# A nanobody against a bacterial GP-PDE domain-containing protein

An arginine on a strand of the target, a bacterial GP-PDE domain-containing protein, meets the starting nanobody in several ways at once. It hydrogen-bonds to the CDR3 backbone, lies against a phenylalanine and sits close to another positive charge. Around it are largely nonpolar strand residues and a set of loops. All structures and changes in binding described here are predicted, not measured.

Target sequence: MLPSGRFPVMVVAHRGFSGSAPENTMIAFKKGMEAGSDMIELDVRLSKDGEVAVIHDESLERTTSGKGRVIDLTLDELKKLDAGSKFHSSFSGERIPALREVLQLTYGQILVNIELKKGDYGRWTIFDLADRALREVEKVGMVDRVLFSSFDPSVLERLVKVNARIPVAYLYNKPWNFPREVTEGRPFLTLNCRKTVLTRENISRAHQEGIRIGVYTLNTEEEMERFIDLKVDAIITDYPDRLIKILKKKY

Starting nanobody: EVQLVESGGGLVQPGGSLRLSCAASGFSLSSPFIIGWVRRAPGKGEELVARILVAAGYTSYADSVKGRFTISADISKNTAYLQMNSLRVEDTAVYYCARFRPGFFLFDAYVDYWGQGTLVTVSS

Predicted complex (target, then binder):
């Protein structure tokens, strides 16, 4: 039976409503929900003290008032930084969230895609990141509302082995023709692919094998309409409002 | 062409056992599709009884059947099984094998192919 009241394409707000608000901040997530997104997507890394912070880059300079690496600051130090002003001065005072804060905000409201970033975690590993992120999800009671994504297939395999109910999405950006070239026998139900590597043919082949396809990152109406026609299962976008407008007109 | 063919239904006394089989063709049970059993009893809607995702080693059961029913699969025969033990009168239903196309979350999974159903009657 088809999902009731939903579009055939899931609307995923990339780092929140990052086209209108500073990426990976509480306000971007709030705006993503207000826009009517099905899911928000966010990026996580570890702080110096092993807490789970919501931020995309290994370094602090692009999106915050800080300098240096996320792994070199404790969560308390990270939360003192301004994470909004570099987007626009009207967002001065936005902070780097802890994952726990975003999970509390979104509980009962929206689905969450948590991207486990590859990178240098010092004394920690991406497996430590996954374990700690999952612990936060469990504490809030959101295991059935969270999807984990990563470019690192080994961390996703570990999560599935720990709990087969945990949905994972394998992020992939290389050309492929057949799903087995990507999955290599791993039990991944979802591939989130860069727009440049998807074709009608490989999307159809994935569907024949029970695999969902998400596409990232689509920000223009032209791209959105093209990939809706190609029958992708999810669109990851900085502009969920644009995508929702298109989908409401079509459906 | 995807097909699901059930067998193994019948009449059994309370406390008895039956094993249902679902022979799949047109796809491999090793693929990331979910196979499950849905039952329809008279006067009741559909109840999801059990599901298996062989690729991930995942199984799940309705609370009403936990500890009594076991879902399994034999990949070499491309066949799923439902072992039903300690049967009760309320287990009387038509049992359908179903293939679920998974959504992004297991709760989003919806049936895309049904078997024909096999009747299980539990009565003295």
């Amino acid at each position: 039976m088809l999902p009731s009241g939903r579009f055939p394409v899931m609307v995923v707000a990339h780092r929140g409503f990052s086209g209108s608000a500073p990426e990976n901040t509480m306000i971007a997530f709030k705006k993503g929900m207000e826009a009517g997104s099905d899911m928000i997507e966010l990026d996580v890394r570890l702080s110096k003290d092993g807490e789970v912070a919501v931020i995309h880059d290994e370094s602090l300079e692009r999106t915050t008032s800080g300098k240096g690496r996320v792994i070199d600051l404790t969560l308390d130090e990270l939360k003192k930084l301004d994470a909004g002003s570099k987007f626009h001065s009207s967002f001065s005072g936005e902070r780097i969230p802890a994952l726990r804060e975003v999970l509390q905000l979104t509980y009962g409201q929206i689905l969450v895609n948590i991207e486990l970033k590859k990178g240098d975690y010092g004394r920690w590993t991406i497996f430590d990141l996954a374990d700690r992120a999952l612990r936060e999800v469990e504490k809030v009671g959101m295991v059935d509302r969270v999807l984990f994504s990563s470019f690192d297939p080994s961390v996703l395999e570990r999560l599935v082995k720990v709990n087969a109910r945990i949905p994972v999405a394998y992020l992939y950006n290389k050309p492929w023709n057949f799903p087995r070239e990507v999955t290599e026998g791993r039990p991944f139900l979802t591939l989130n692919c860069r727009k440049t590597v998807l074709t009608r043919e490989n999307i159809s082949r994935a569907h024949q094998e029970g695999i969902r396809i998400g596409v990232y990152t689509l920000n223009t109406e032209e791209e959105m309409e093209r990939f809706i026609d190609l029958k992708v299962d999810a669109i990851i976008t900085d502009y969920p409002d644009r995508l929702i407008k298109i989908l409401k007109k079509k459906y | 062409e995807v097909q699901l063919v059930e067998s193994g239904g019948g009449l059994v006394q309370p406390g008895g056992s039956l094993r249902l089989s679902c022979a799949a063709s047109g796809f491999s049970l090793s693929s990331p599709f979910i196979i499950g059993w849905v039952r329809r009893a008279p006067g009741k809607g559909e109840e999801l009884v059990a599901r298996i995702l062989v690729a991930a080693g995942y199984t799940s059961y309705a609370d009403s059947v936990k500890g009594r029913f076991t879902i399994s699969a034999d990949i070499s025969k491309n066949t799923a099984y439902l072992q039903m033990n300690s049967l009760r009168v309320e287990d009387t239903a038509v049992y359908y094998c179903a293939r679920f196309r998974p959504g992004f979350f297991l709760f989003d999974a919806y049936v895309d192919y049904w078997g024909q159903g096999t009747l299980v009657t539990v009565s003295s």

Numbering runs sequentially along each chain and follows no antibody scheme. Each mutant is compared with the working design, the best sequence up to that point.

## CDR2 and the base of CDR3

The first mutant has isoleucine in place of Val111, a CDR3 residue with no lasting target contact. The edit is expected to leave binding about as is. Isoleucine also stays clear of the target, so its extra carbon probably has nothing to cover. Val111 remains.

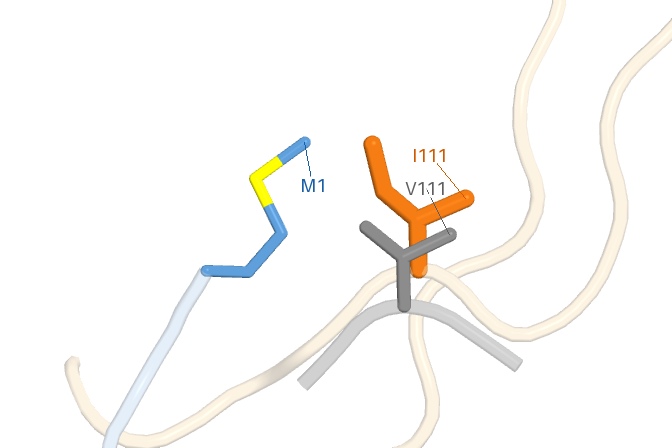
Isoleucine in place of binder Val111, shown with target Met1, with the old side chain gray, the new one orange and target residues blue. In every panel, a dashed line is a polar contact in that particular model; only those that persist from model to model count as bonds in the text.

In CDR2, isoleucine takes the place of Ala56, which rests on target Pro187. The mutant's predicted affinity increases. Ile56 reaches target Val160 and Leu189, although binder Ala55 draws back from Pro187. The larger, branched side chain probably covers nonpolar surface beyond alanine's reach, and it joins the working design.

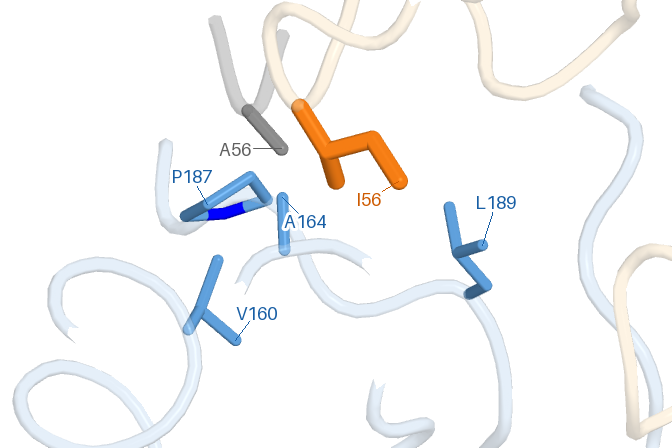
Isoleucine in place of binder Ala56, with target Val160, Ala164, Pro187 and Leu189.

With valine in place of Arg51, a CDR2 residue that does not steadily engage the target, the binder's modelled hold is essentially unchanged. Valine finds no partner either, suggesting that this position lies outside the interface. Arg51 is kept.

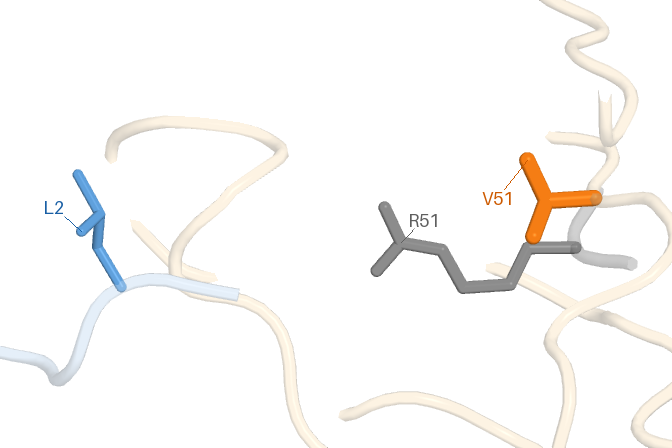
Valine in place of binder Arg51, with target Leu2.

## CDR2 and the middle of CDR3

The next mutant carries leucine in place of Ala55, which grazes target Pro187, and glutamine in place of Pro102, whose backbone hydrogen-bonds to target Arg212. The pair is expected to improve binding. Leu55 lies against target Pro187 and Leu189, while Gln102 preserves the backbone bond. Added nonpolar contact is a plausible cause, but neither edit is tested alone. Both are carried forward.

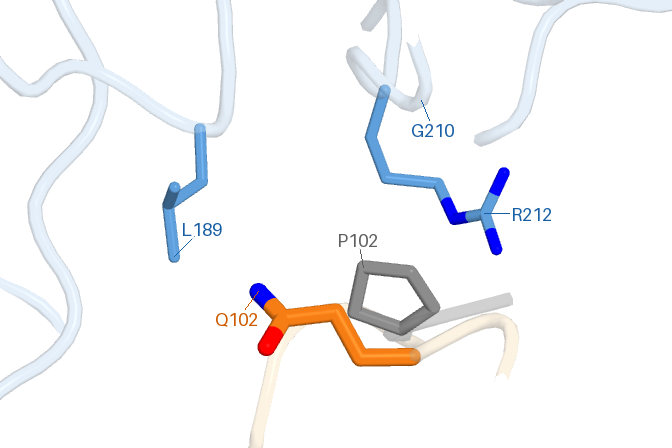
Glutamine in place of binder Pro102, with target Leu189, Gly210 and Arg212.

Tryptophan in place of Tyr58, which leans on target Arg165, is combined with glutamate in place of Gln102, bonded through its backbone to target Arg212. Predicted affinity decreases sharply. Trp58 only brushes target Ala164 and Arg165, and Glu102 keeps the backbone bond. A poorly seated ring or the cost of stripping water from a new charge may contribute, though the contacts hardly explain so large a loss. Neither edit is kept.

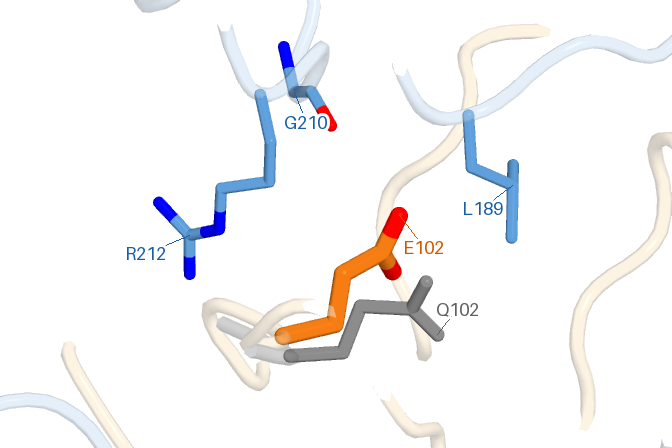
Glutamate in place of binder Gln102, with target Leu189, Gly210 and Arg212.

Binder Phe105 sits among target Met39, Leu111, Arg145, Val146, Leu147 and Pro167. With glutamine in its place, the computed hold is much weaker. Gln105 retains only Leu111 from that group and hydrogen-bonds to the backbone of target Asp144, while binder Gln102 and Phe107 pick up target Leu189 and Arg165, respectively. These gains apparently cannot make up for removing a ring from a mostly hydrophobic pocket, and Phe105 stays.

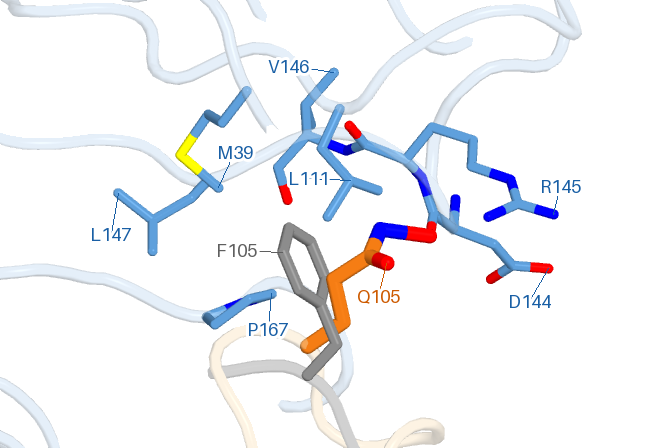
Glutamine in place of binder Phe105, with target Met39, Leu111, Asp144, Arg145, Val146, Leu147 and Pro167.

## Around target Leu189 and Glu209

Leucine in place of Pro32 in CDR1 comes together with valine in place of Leu53 in CDR2. Both original residues touch target Leu189, and the proline also meets target Gly210 and Ile211. The edits are expected to weaken binding. Leu32 trades Ile211 for target Pro187 and forms a main-chain hydrogen bond with target Glu209, whereas Val53 loses steady contact. Elsewhere, binder Gln102 gains Leu189 and binder Ile56 loses target Ala164. Shortening residue 53 or crowding at 32 could be responsible, and both edits are dropped.

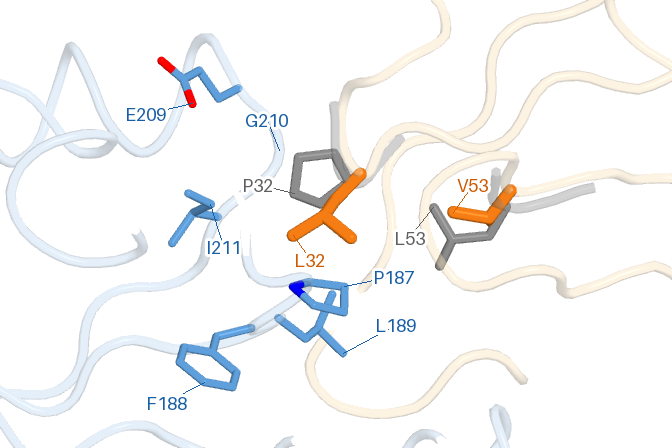
Leucine in place of binder Pro32 and valine in place of Leu53, with target Pro187, Leu189, Glu209, Gly210 and Ile211.

Another mutant has alanine in place of Leu55 and leucine in place of Ile56. The outgoing residues both cover target Pro187 and Leu189, and Ile56 also reaches target Val160 and Ala164. Computed affinity decreases. Ala55 merely skims Pro187, and Leu56 keeps only Pro187 and Leu189. Thinner coverage of this nonpolar patch is the likely cause, though each edit's share is unknown. Leu55 and Ile56 remain.

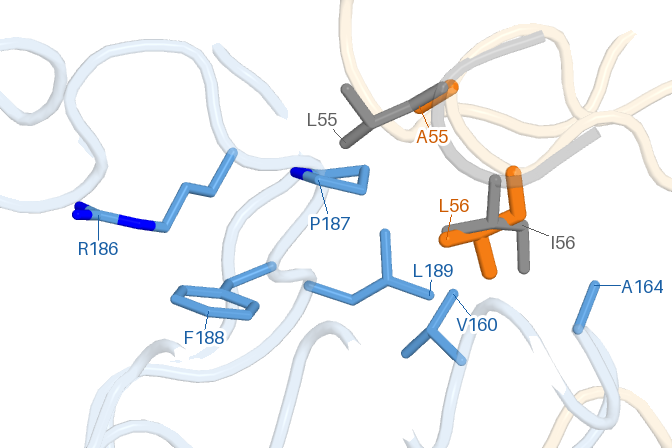
Alanine in place of binder Leu55 and leucine in place of Ile56, with target Val160, Ala164, Pro187 and Leu189.

Glycine in place of Pro32, which contacts target Leu189, Gly210 and Ile211, is paired with alanine in place of Gln102, the backbone partner of target Arg212. The binder's predicted hold is much stronger. Gly32 gives up the proline's packing for a main-chain hydrogen bond with target Glu209, and Ala102 keeps its bond to Arg212. Because Leu32 makes the same Glu209 bond in a mutant that fares worse, that bond alone is an incomplete explanation. Small residues may let both loops settle more comfortably. Both edits enter the working design.

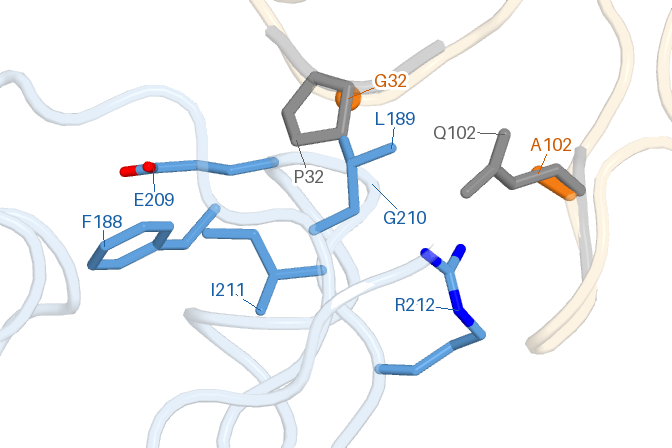
Glycine in place of binder Pro32 and alanine in place of Gln102, with target Leu189, Glu209, Gly210, Ile211 and Arg212.

## CDR3 against the target's strands

Tyrosine is put in place of Phe104, which nestles against target Met10, Leu147, Thr190, Arg212, Asp233 and Ala234. The edit is expected to weaken binding. Tyr104 hydrogen-bonds to target Asn192 and touches target Met39 but leaves Arg212. Binder Leu55 and Leu106 also gain target Leu189, and binder Phe105 gains target Asp144. Accommodating the hydroxyl may cost more than these contacts return, and Phe104 is retained.

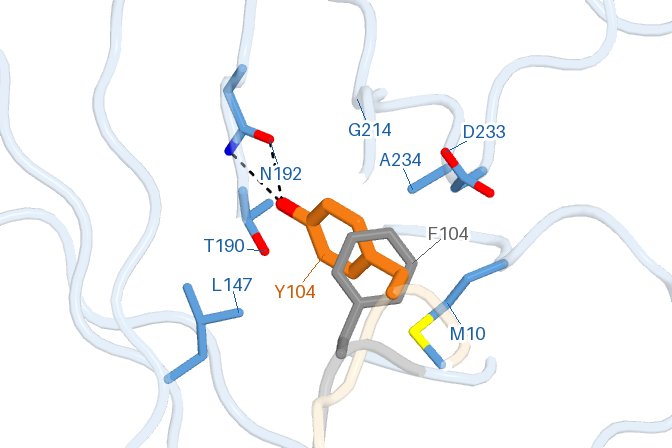
Tyrosine in place of binder Phe104, with target Met10, Leu147, Thr190, Asn192, Asp233 and Ala234.

Lysine in place of Phe105 changes the residue lodged among target Met39, Leu111, Arg145 to Leu147 and Pro167. Modelled affinity falls steeply. Lys105 touches only Leu111, and binder Ile56 slips off target Ala164. As with glutamine, a polar chain seems a poor filling for this pocket, and a positive charge near Arg145 may add to the penalty. The edit is discarded.

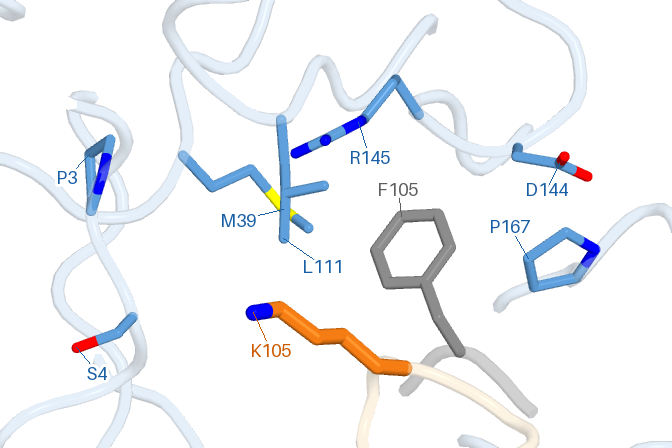
Lysine in place of binder Phe105, with target Met39, Leu111, Asp144, Arg145 and Pro167.

Both pockets are affected in a mutant with tryptophan in place of Phe104 and methionine in place of Phe105, whose rings each touch target Leu147. The computed hold is weaker. Most contacts survive, but neither new residue reaches Leu147, and Met105 also misses target Met39. Shape therefore seems to matter as well as hydrophobicity, although the two effects cannot be separated. Both phenylalanines stay.

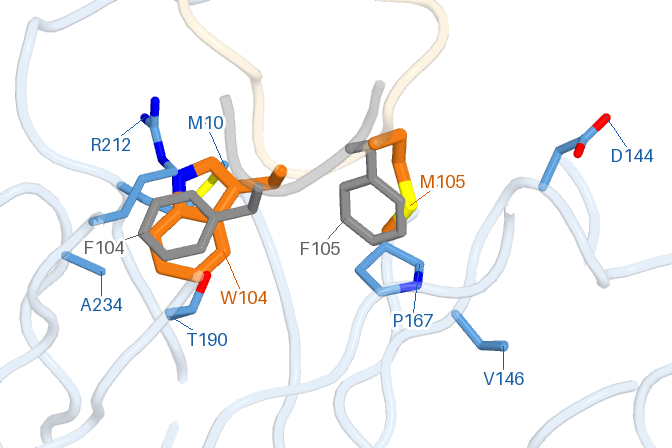
Tryptophan in place of binder Phe104 and methionine in place of Phe105, with target Met10, Val146, Pro167, Thr190, Arg212 and Ala234.

## CDR2 and CDR3 beside the target's loops

Glutamate in place of Gly57, a CDR2 residue in faint contact with target Ala164, is expected to leave binding much as it is. Glu57 has no stable partner and probably faces solvent. Gly57 is kept.

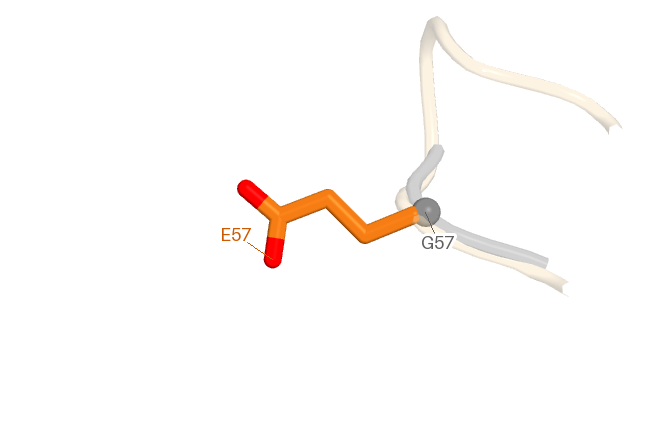
Glutamate in place of binder Gly57, with no target residue near enough to be drawn.

In CDR3, glycine goes in place of Phe107, which lightly touches target Asp144 and Arg145. Predicted affinity is roughly maintained. Gly107 just grazes target Met1, and binder Phe105 gains Asp144. The phenyl ring at 107 seems to contribute little, and the working design is unchanged.

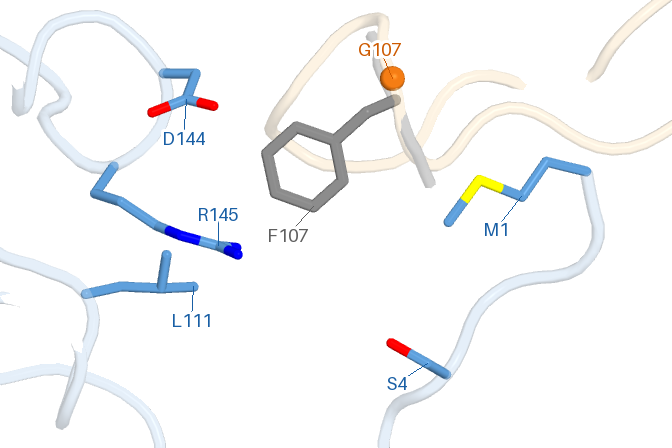
Glycine in place of binder Phe107, with target Met1, Ser4, Leu111, Asp144 and Arg145.

With tryptophan in place of the same loosely engaged Phe107, the binder's modelled hold is stronger. Trp107 lies against target Leu111 and Arg145 and hydrogen-bonds to the backbone of target Asp144. Binder Phe105 gains Asp144 here too, but since it also does so with glycine, the benefit more likely comes from the indole's broader face and its NH donor. Trp107 is adopted.

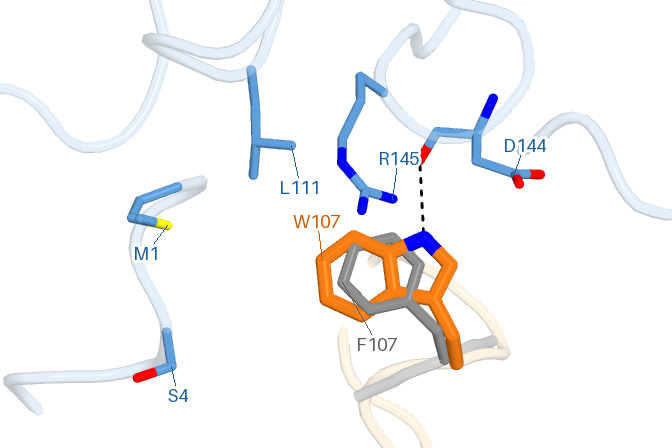
Tryptophan in place of binder Phe107, with target Met1, Ser4, Leu111, Asp144 and Arg145.

Methionine in place of Ile56, which covers target Val160, Ala164, Pro187 and Leu189, accompanies tyrosine in place of Arg101, which hydrogen-bonds to the backbone of target His207. The edits are expected to weaken binding. Met56 misses Ala164, Tyr101 exchanges the hydrogen bond for contact with target Arg212, and binder Leu53 comes away from Leu189. Any of these losses could matter, and neither edit is kept.

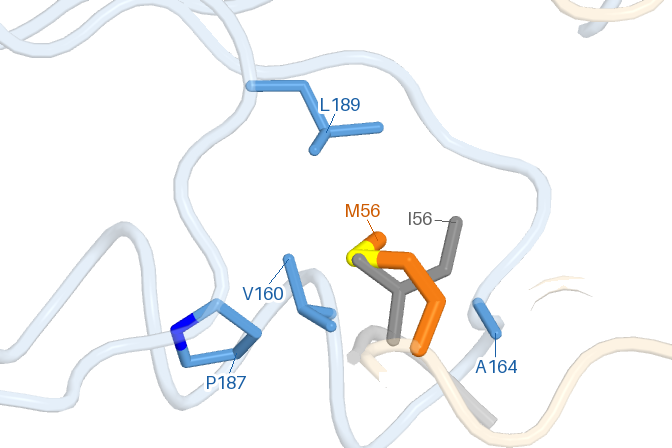
Methionine in place of binder Ile56, with target Val160, Ala164, Pro187 and Leu189.

## The whole interface

The best design differs from the start by Gly32, Leu55, Ile56, Ala102 and Trp107. Its predicted binding is far better, and its interface is modelled with confidence.

Final nanobody: EVQLVESGGGLVQPGGSLRLSCAASGFSLSSGFIIGWVRRAPGKGEELVARILVLIGYTSYADSVKGRFTISADISKNTAYLQMNSLRVEDTAVYYCARFRAGFFLWDAYVDYWGQGTLVTVSS

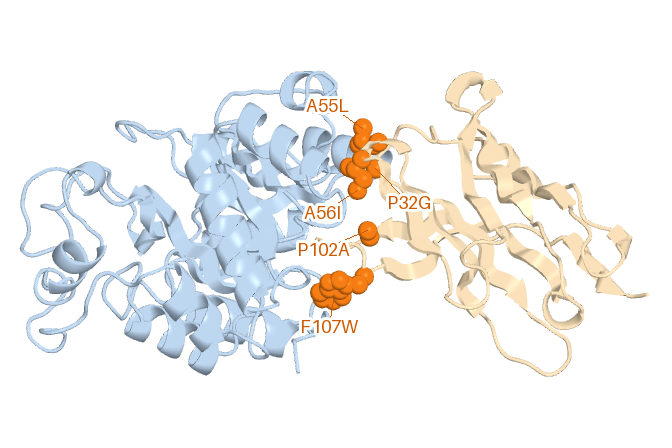
The final complex, with the target pale blue, the binder pale orange and side chains that differ from the start as orange spheres.

The predictions favor an aromatic CDR3, with phenylalanine at 104 against target Met10, Leu147 and Ala234, phenylalanine at 105 among target Met39, Leu111 and Pro167, and tryptophan at 107 bonding to the backbone of target Asp144. In CDR2 they favor leucines at 53 and 55 and isoleucine at 56 over the nonpolar patch around target Pro187 and Leu189. Small residues at 32 and 102, whose backbones bond to target Glu209 and Arg212, are favored as a pair. Binder Tyr58 and Arg101 appear worth keeping, although they, like residues 53 and 55, are only changed alongside other edits.

The clearest thing to avoid is a polar or charged side chain at 105. Tyrosine at 104, reshaping both phenylalanines together and trimming the CDR2 patch are also disfavored, while the edits tried at binder positions 51, 57 and 111 make little predicted difference.